Shaping a Helical Minibinder to the Surface of a Thioredoxin-like Protein

A site built largely from loops, with aromatic rings and prolines lying among acidic and polar groups, poses a problem of mixed chemistry. A binder has to cover the nonpolar surfaces while accommodating neighbors that would otherwise hydrogen bond to water. The target here, a eukaryotic thioredoxin-like protein, presented such a site to a minibinder of 67 residues. All structures and effects on binding described here were computed predictions, plausible estimates rather than measurements.

Target sequence: MGVLVVPQAPQPAARMSYMLPHLHNGWQVDQAILSEEDRVVVIRFGHDWDPTCMKMDEVLYSIAEKVKNFAVIYLVDITEVPDFNKMYELYDPCTVMFFFRNKHIMIDLGTGNNNKINWAMEDKQEMIDIIETVYRGARKGRGLVVSPKDYSTKYRY

Starting binder sequence: MSKKKKEKKEKKEEKEEKVQELLKAYSKVGKELFDDLIELGFSKEEIFEFMKDLKNIMQKLVKEILQ

Computed backbone of the complex, before any changes:
Amino acid sequence: MGVLVVPQAPQPAARMSYMLPHLHNGWQVDQAILSEEDRVVVIRFGHDWDPTCMKMDEVLYSIAEKVKNFAVIYLVDITEVPDFNKMYELYDPCTVMFFFRNKHIMIDLGTGNNNKINWAMEDKQEMIDIIETVYRGARKGRGLVVSPKDYSTKYRY
Amino acid sequence: MSKKKKEKKEKKEEKEEKVQELLKAYSKVGKELFDDLIELGFSKEEIFEFMKDLKNIMQKLVKEILQ
């Protein structure tokens, strides 16, 4: 019996990033944000190889099916797509932003930065809760929502 | 626009340009290092720890430039 034992396929965070859809230019990002009438567009800006992005992308991939009725998740490499770097001040290794009906939706996380999540949020349910909060507020026409959890004491950077 | 306001805007733009150049350098070094470590057979945990120091240095430099 000549079955060679092949090592398992890699299970790294970078593999999870590969499983999420990527946008490759500014036009695709604009179209992704425009194309959703009733779902939050979640965009992770960064690099698939970056350790902060790796942890964030594990969470995003794990919840993508659970949130699909009210959100869609895209990954963007900030070197491949530099179009938004200055506008959104994408100076962190990992940045998650939310859009609804072609509008950037802000969220008060208690961190002093309402524009983005710039750390690896490792709790799946916390990320689901944030996306749901954005969805509900944005549907009511709000440009700013309040996070269900305060992050002021845990995540400063 | 007064001279002071124009000069302040120009200095902010210079800082943002420096950050963009730093991020380009980070991307090149980071991607090459990641690809090399994968090819050499390092584990995900080893690569993560290795890359974490590079990321922390980059973030520190960004903050210094933008201050």

The binder met the target with two helices. On the first, V19 and L23 lay against target Y91, while Y26, K31 and F34 gathered around target W49. On the second, F48 and M51 covered target P51, and K55, M58 and Q59 touched target P93. Each trial was made from, and compared with, the best design up to that point, called the parent sequence.

The first trial, F34M, gave a poorer predicted binder. F34, on the first helix, had rested against target W49 and M54, and with methionine in its place the binder could not be positioned reliably. A flexible chain may have been a weak substitute for a flat ring beside the target tryptophan. The parent sequence was kept.

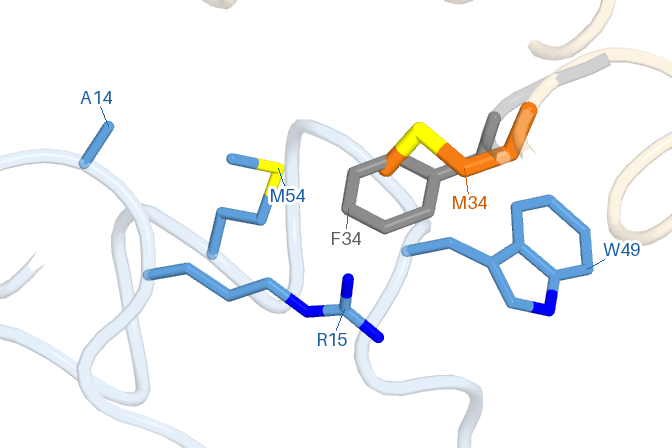
F34M is shown near target A14, R15, W49 and M54, with the old side chain in gray, the new one in orange and target residues in blue. Each close-up shows one of several predicted models, with close polar atoms joined by dashes; the text counts only contacts that most of the models share.

The second trial combined F34Y with F48Y and was computed to be favorable. Y34 retained the contacts with target W49 and M54, and Y48, on the second helix, retained those with target P51 and K55. Tyrosine preserves the ring and adds a hydroxyl, which may suit partly exposed positions, but the unchanged contacts offered no explanation and neither mutation could be credited alone. Both entered the parent sequence.

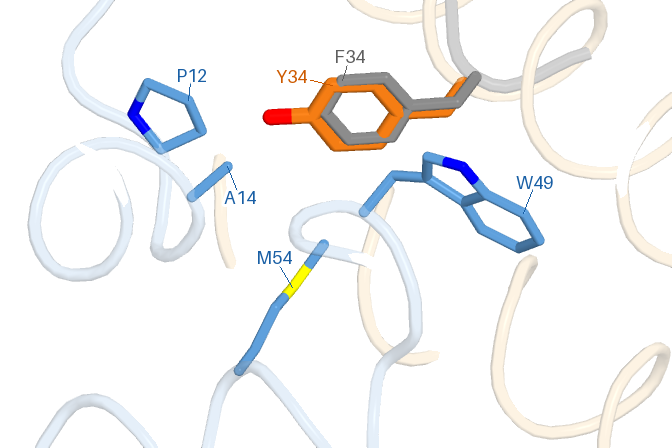
F34Y is shown with target P12, A14, W49 and M54.

M58F, in the third trial, produced a much better predicted binder. Both side chains reached from the second helix to target P93. Aromatic faces associate well with proline rings, and phenylalanine has less flexibility to lose on binding than methionine, so the gain probably came from a better fit to the same partner. It arose even though binder K44 lost contact with target P12, and binder Q59 with target P93. M58F was carried forward.

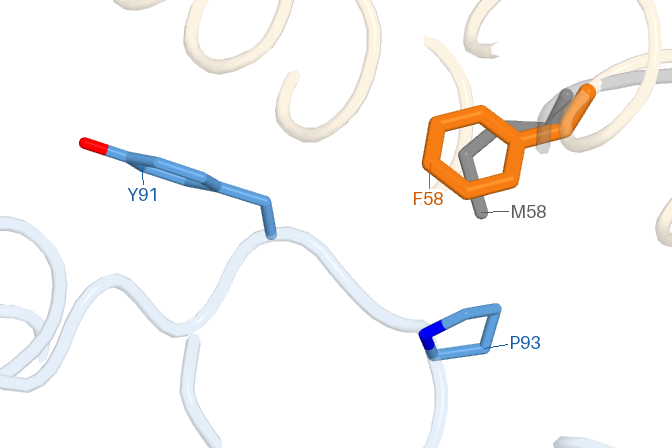
M58F is shown with target Y91 and P93.

In the fourth trial, Y48D was computed to be strongly unfavorable. The tyrosine had lain across target P51 and K55, whereas the aspartate only grazed target M54, and the binder shifted on the surface. Although a carboxylate can in principle pair with a lysine, this short, strongly hydrated side chain apparently could not replace a ring over the proline. Y48 stayed.

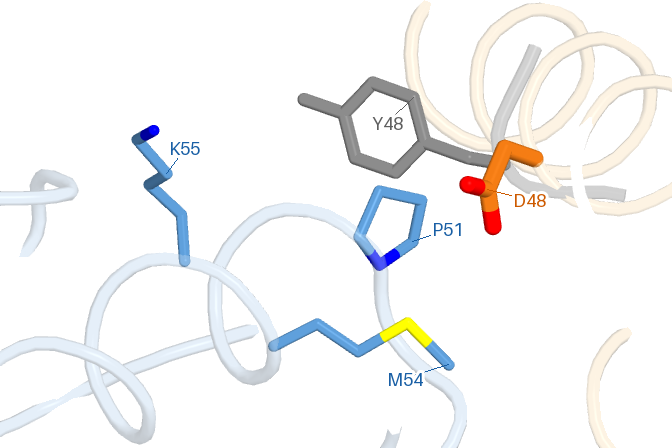
Y48D is shown with target P51, M54 and K55.

The fifth trial, K31V, yielded a far poorer predicted binder. K31 had extended from the first helix to target W49, and the valine variant had no dependable placement on the target. Lysine carries a long hydrocarbon stem that can lie along an indole ring. Valine probably lacked the reach, and its branched shape is also less suited to a helix. The mutation was dropped.

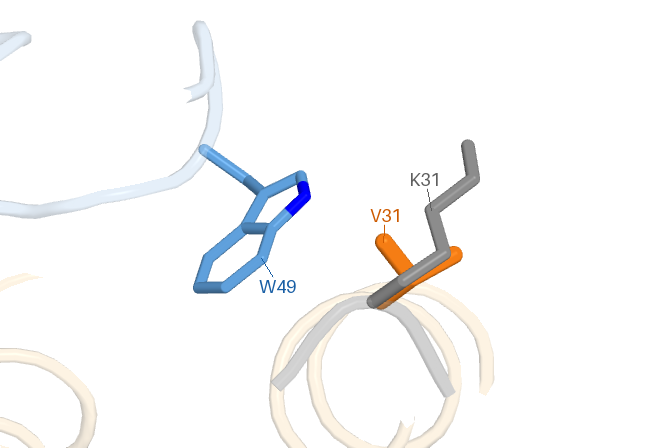
K31V is shown beside target W49, with the variant superimposed on the earlier design's pose.

With Y34W, the sixth trial was computed to be highly unfavorable. The tryptophan still touched target W49 and M54, while on the other helix binder K55 lost a hydrogen bond that it made to target T52 in the parent sequence. The larger ring may have disturbed how the helices sat, although the contacts hardly accounted for so large an effect. Y34 was retained.

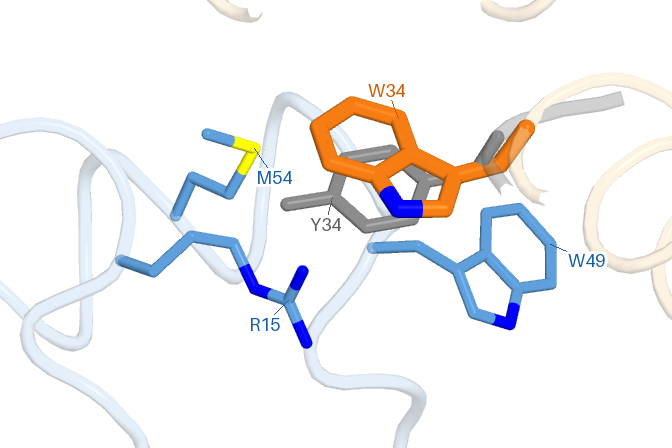
Y34W is shown with target R15, W49 and M54.

The seventh trial reversed a charge on the binder's second helix with K55E, and the result was a better predicted binder. The lysine had touched target P51 and P93 and hydrogen bonded to target T52. Glutamate preserved these interactions and added a hydrogen bond to the T52 backbone, and binder Q59 regained its contact with target P93. A carboxylate can accept a hydrogen bond from a backbone NH, which the lysine amino group cannot, and this may have outweighed repulsion from nearby target D50. K55E joined the parent sequence.

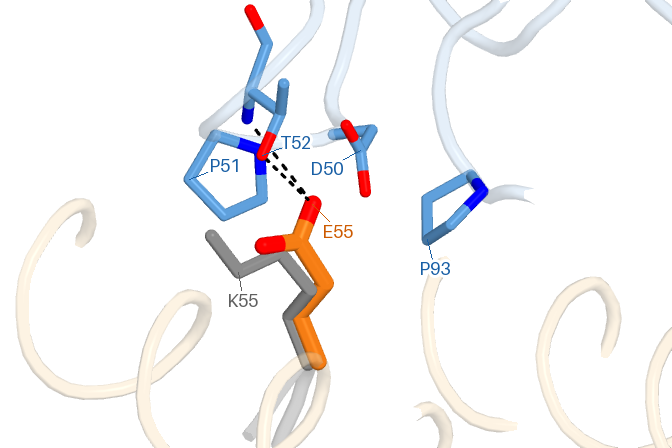
K55E is shown with target D50, P51, T52 and P93.

E16M, in the eighth trial, was computed to be roughly neutral. E16, on the first helix, had touched target Y91 while lying close to the like charge of target E89. Methionine removed that pairing and kept the Y91 contact, but binder Q59 slipped away from target P93. Any electrostatic relief was presumably small or offset, and the parent sequence stood.

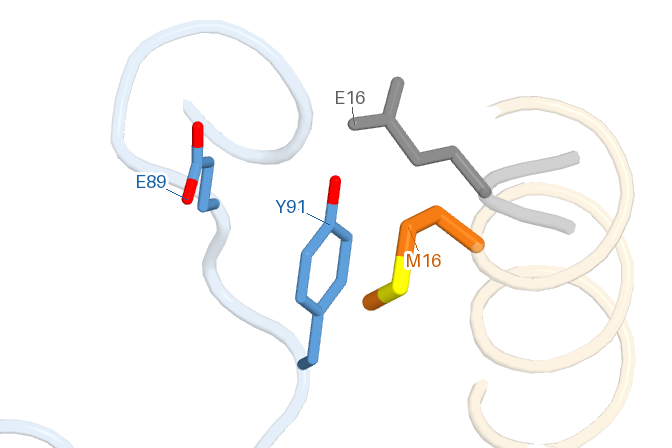
E16M is shown with target E89 and Y91.

The ninth trial, S27W, left predicted binding about the same. The first-helix serine had touched and hydrogen bonded to target H47. Tryptophan gave up the bond and spread over target H47, I78 and T79, and binder L66 gained a contact with target Y91. However, binder E16, L23 and F58 lost their respective contacts with target Y91, I78 and P93. The bulky ring seemed to trade packing in one place for packing in another, and it was not adopted.

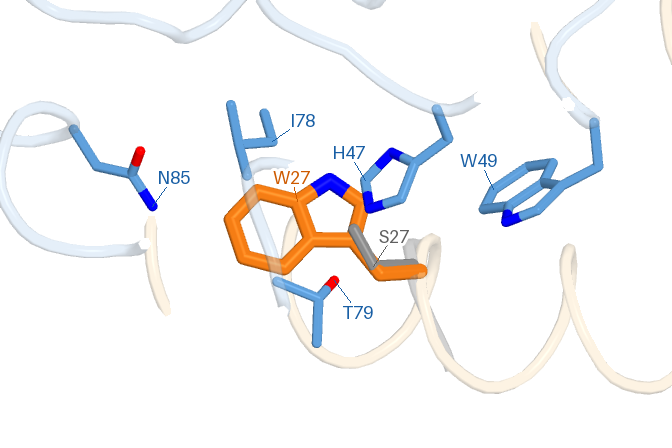
S27W is shown with target H47, W49, I78, T79 and N85.

A poorer predicted binder came from G30L in the tenth trial. The glycine, on the first helix, had only brushed target W49. Leucine reached target D50, but binder Y26 lost both its packing against target W49 and its hydrogen bond to D50. New contacts from binder L23 to target D92 and P93, and from binder Y48 to target M54, did not compensate. Glycine probably left room for Y26 to engage the target, and it was kept.

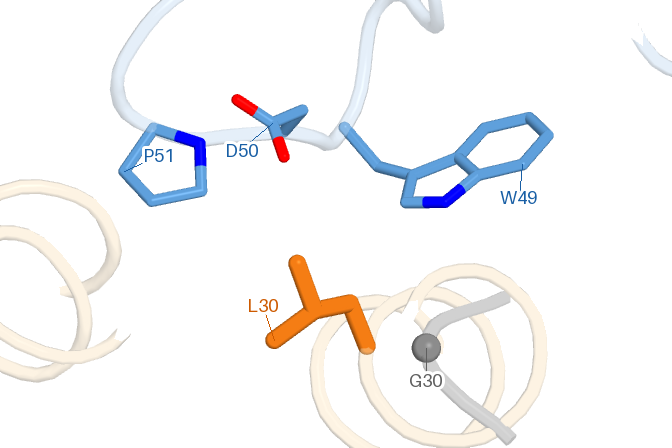
G30L is shown with target W49, D50 and P51.

The eleventh trial paired S27F with F58V and was computed to be strongly unfavorable. S27 had bonded to target H47 and F58 had covered target P93, but neither replacement held a consistent contact. The binder moved, and its L23 left target I78. Since a large aromatic residue had been tolerated at position 27, loss of the ring at position 58 was a plausible cause, though the trial did not separate the two. Neither was kept.

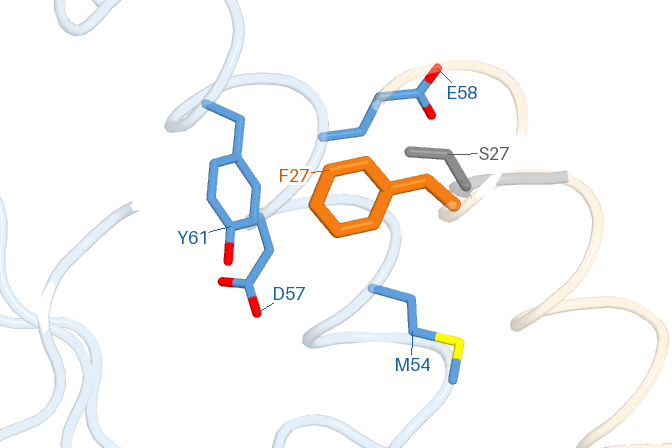
S27F is shown with target M54, D57, E58 and Y61, with the old binder superimposed on the new pose.

Together, V19H and K31M made a poorer predicted binder in the twelfth trial. Histidine maintained the valine's contact with target Y91 and added a hydrogen bond to its backbone, while methionine lay against target W49 as lysine had. These contacts did not explain the decline. The cost of taking histidine out of water and the loss of a positive charge near the indole were both possibilities. The parent sequence was unchanged.

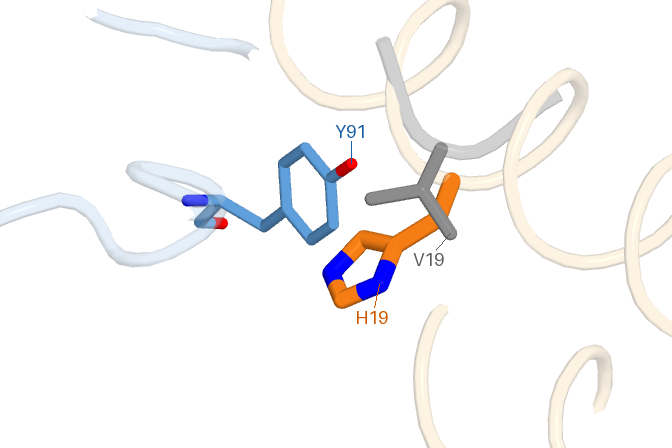
V19H is shown beside target Y91.

The thirteenth trial, V19M with L23D, was computed to be unfavorable. V19 and L23 had rested on target Y91 and I78, respectively, and neither new residue found a stable partner. As the binder shifted, its E16 left target E89 and Y91, and its Y26 lost the hydrogen bond to target D50, although its Y34 and Y48 picked up target D48 and M54. A charge in this nonpolar stretch may have unseated the first helix, but the methionine could also have contributed. Both mutations were discarded.

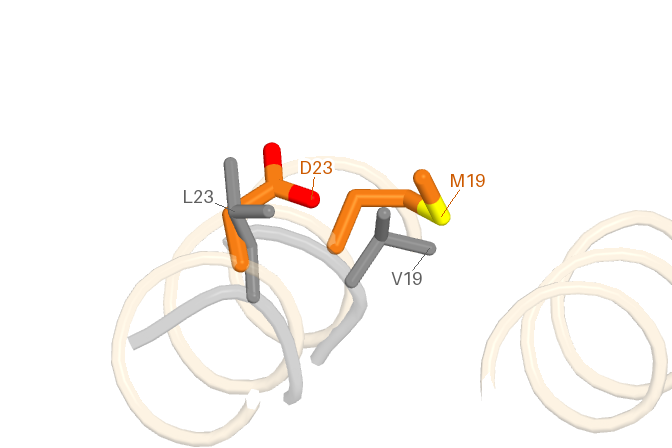
L23D and V19M are shown with the old binder superimposed on the new pose and no target residue near enough to draw.

K31R, in the fourteenth trial, gave a comparable predicted binder. Arginine lay against target W49 just as lysine had. Set beside the valine result, this suggested that a long, positively charged side chain suited the position, although the need for charge remained uncertain because methionine had not been tried alone. K31 remained.

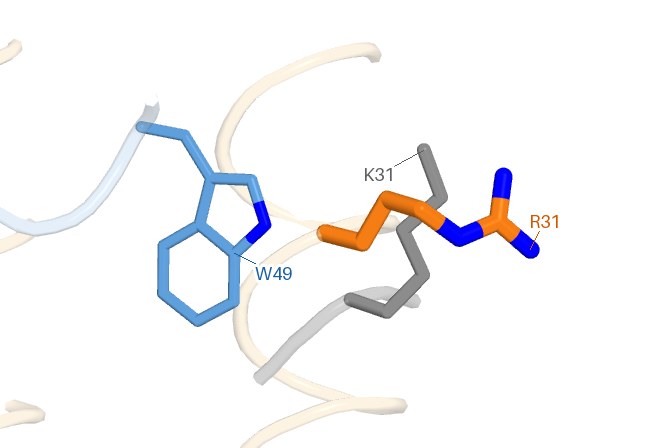
K31R is shown beside target W49.

In the fifteenth trial, E55Q was computed to be about neutral. Glutamine still touched target P51 and P93 and hydrogen bonded to target T52. It lost the bond to the T52 backbone, but formed one to target D50 in place of the close approach of like charges. These changes appeared to balance, and E55 was kept.

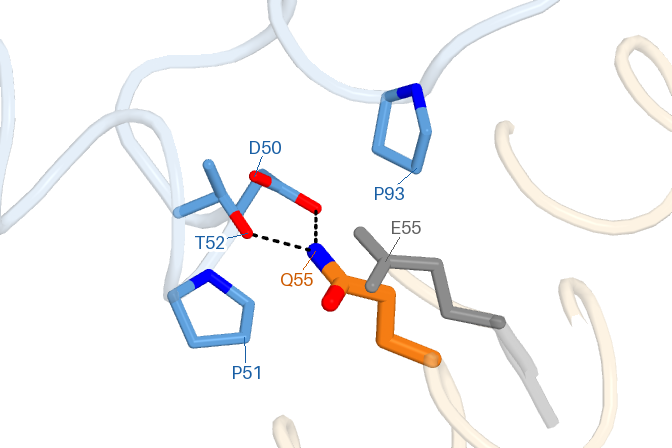
E55Q is shown with target D50, P51, T52 and P93.

The sixteenth trial, E55V, resulted in a poorer predicted binder and was not carried forward. Valine kept the contacts with target P51 and P93 and removed the charge near target D50, but it made no hydrogen bonds to target T52. Taken with the lysine, glutamate and glutamine variants, this implied that the position was best served by a side chain able to accept hydrogen bonds as well as touch the prolines.

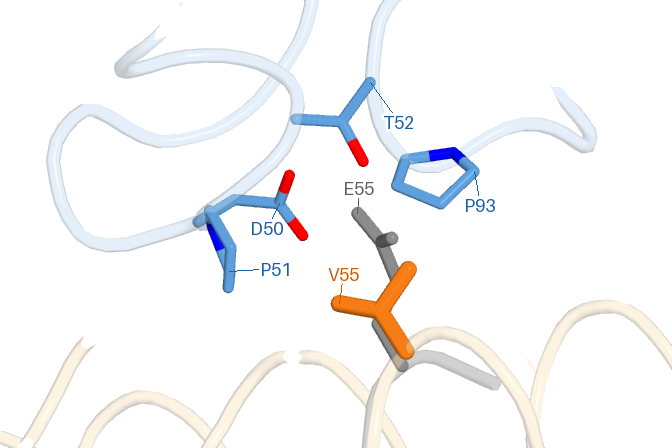
E55V is shown with target D50, P51, T52 and P93.

The best design overall was the one from the seventh trial, carrying F34Y, F48Y, K55E and M58F. It was a far better predicted binder than the starting design, and its interface was modelled with confidence.

Final binder sequence: MSKKKKEKKEKKEEKEEKVQELLKAYSKVGKELYDDLIELGFSKEEIYEFMKDLENIFQKLVKEILQ

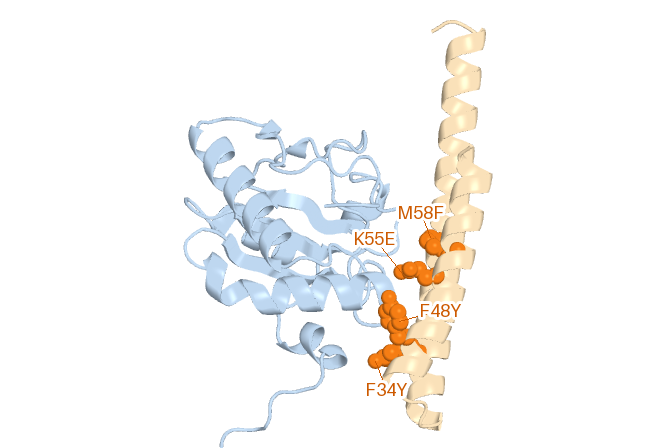
The final complex is shown with the target in pale blue, the binder in pale orange and the side chains that differ from the start as orange spheres.

For this target, the predictions favored aromatic rings against the prolines, with binder Y48 on target P51 and, most clearly, binder F58 on target P93. Around target W49 they favored a six-membered aromatic ring at binder position 34 and a long lysine or arginine at 31, accompanied by Y26 and M51, which were never varied. Binder position 55 did best with glutamate or glutamine, hydrogen bonding to target T52. The preferred design also kept nonpolar V19 and L23 against target Y91 and I78, while binder positions 16 and 27 each tolerated a substitution without gain. The changes to avoid were a short acid at 48, valine at 31 or 55, methionine or tryptophan at 34, and a bulky leucine at 30, where glycine appeared to leave space for Y26 to reach target W49 and D50.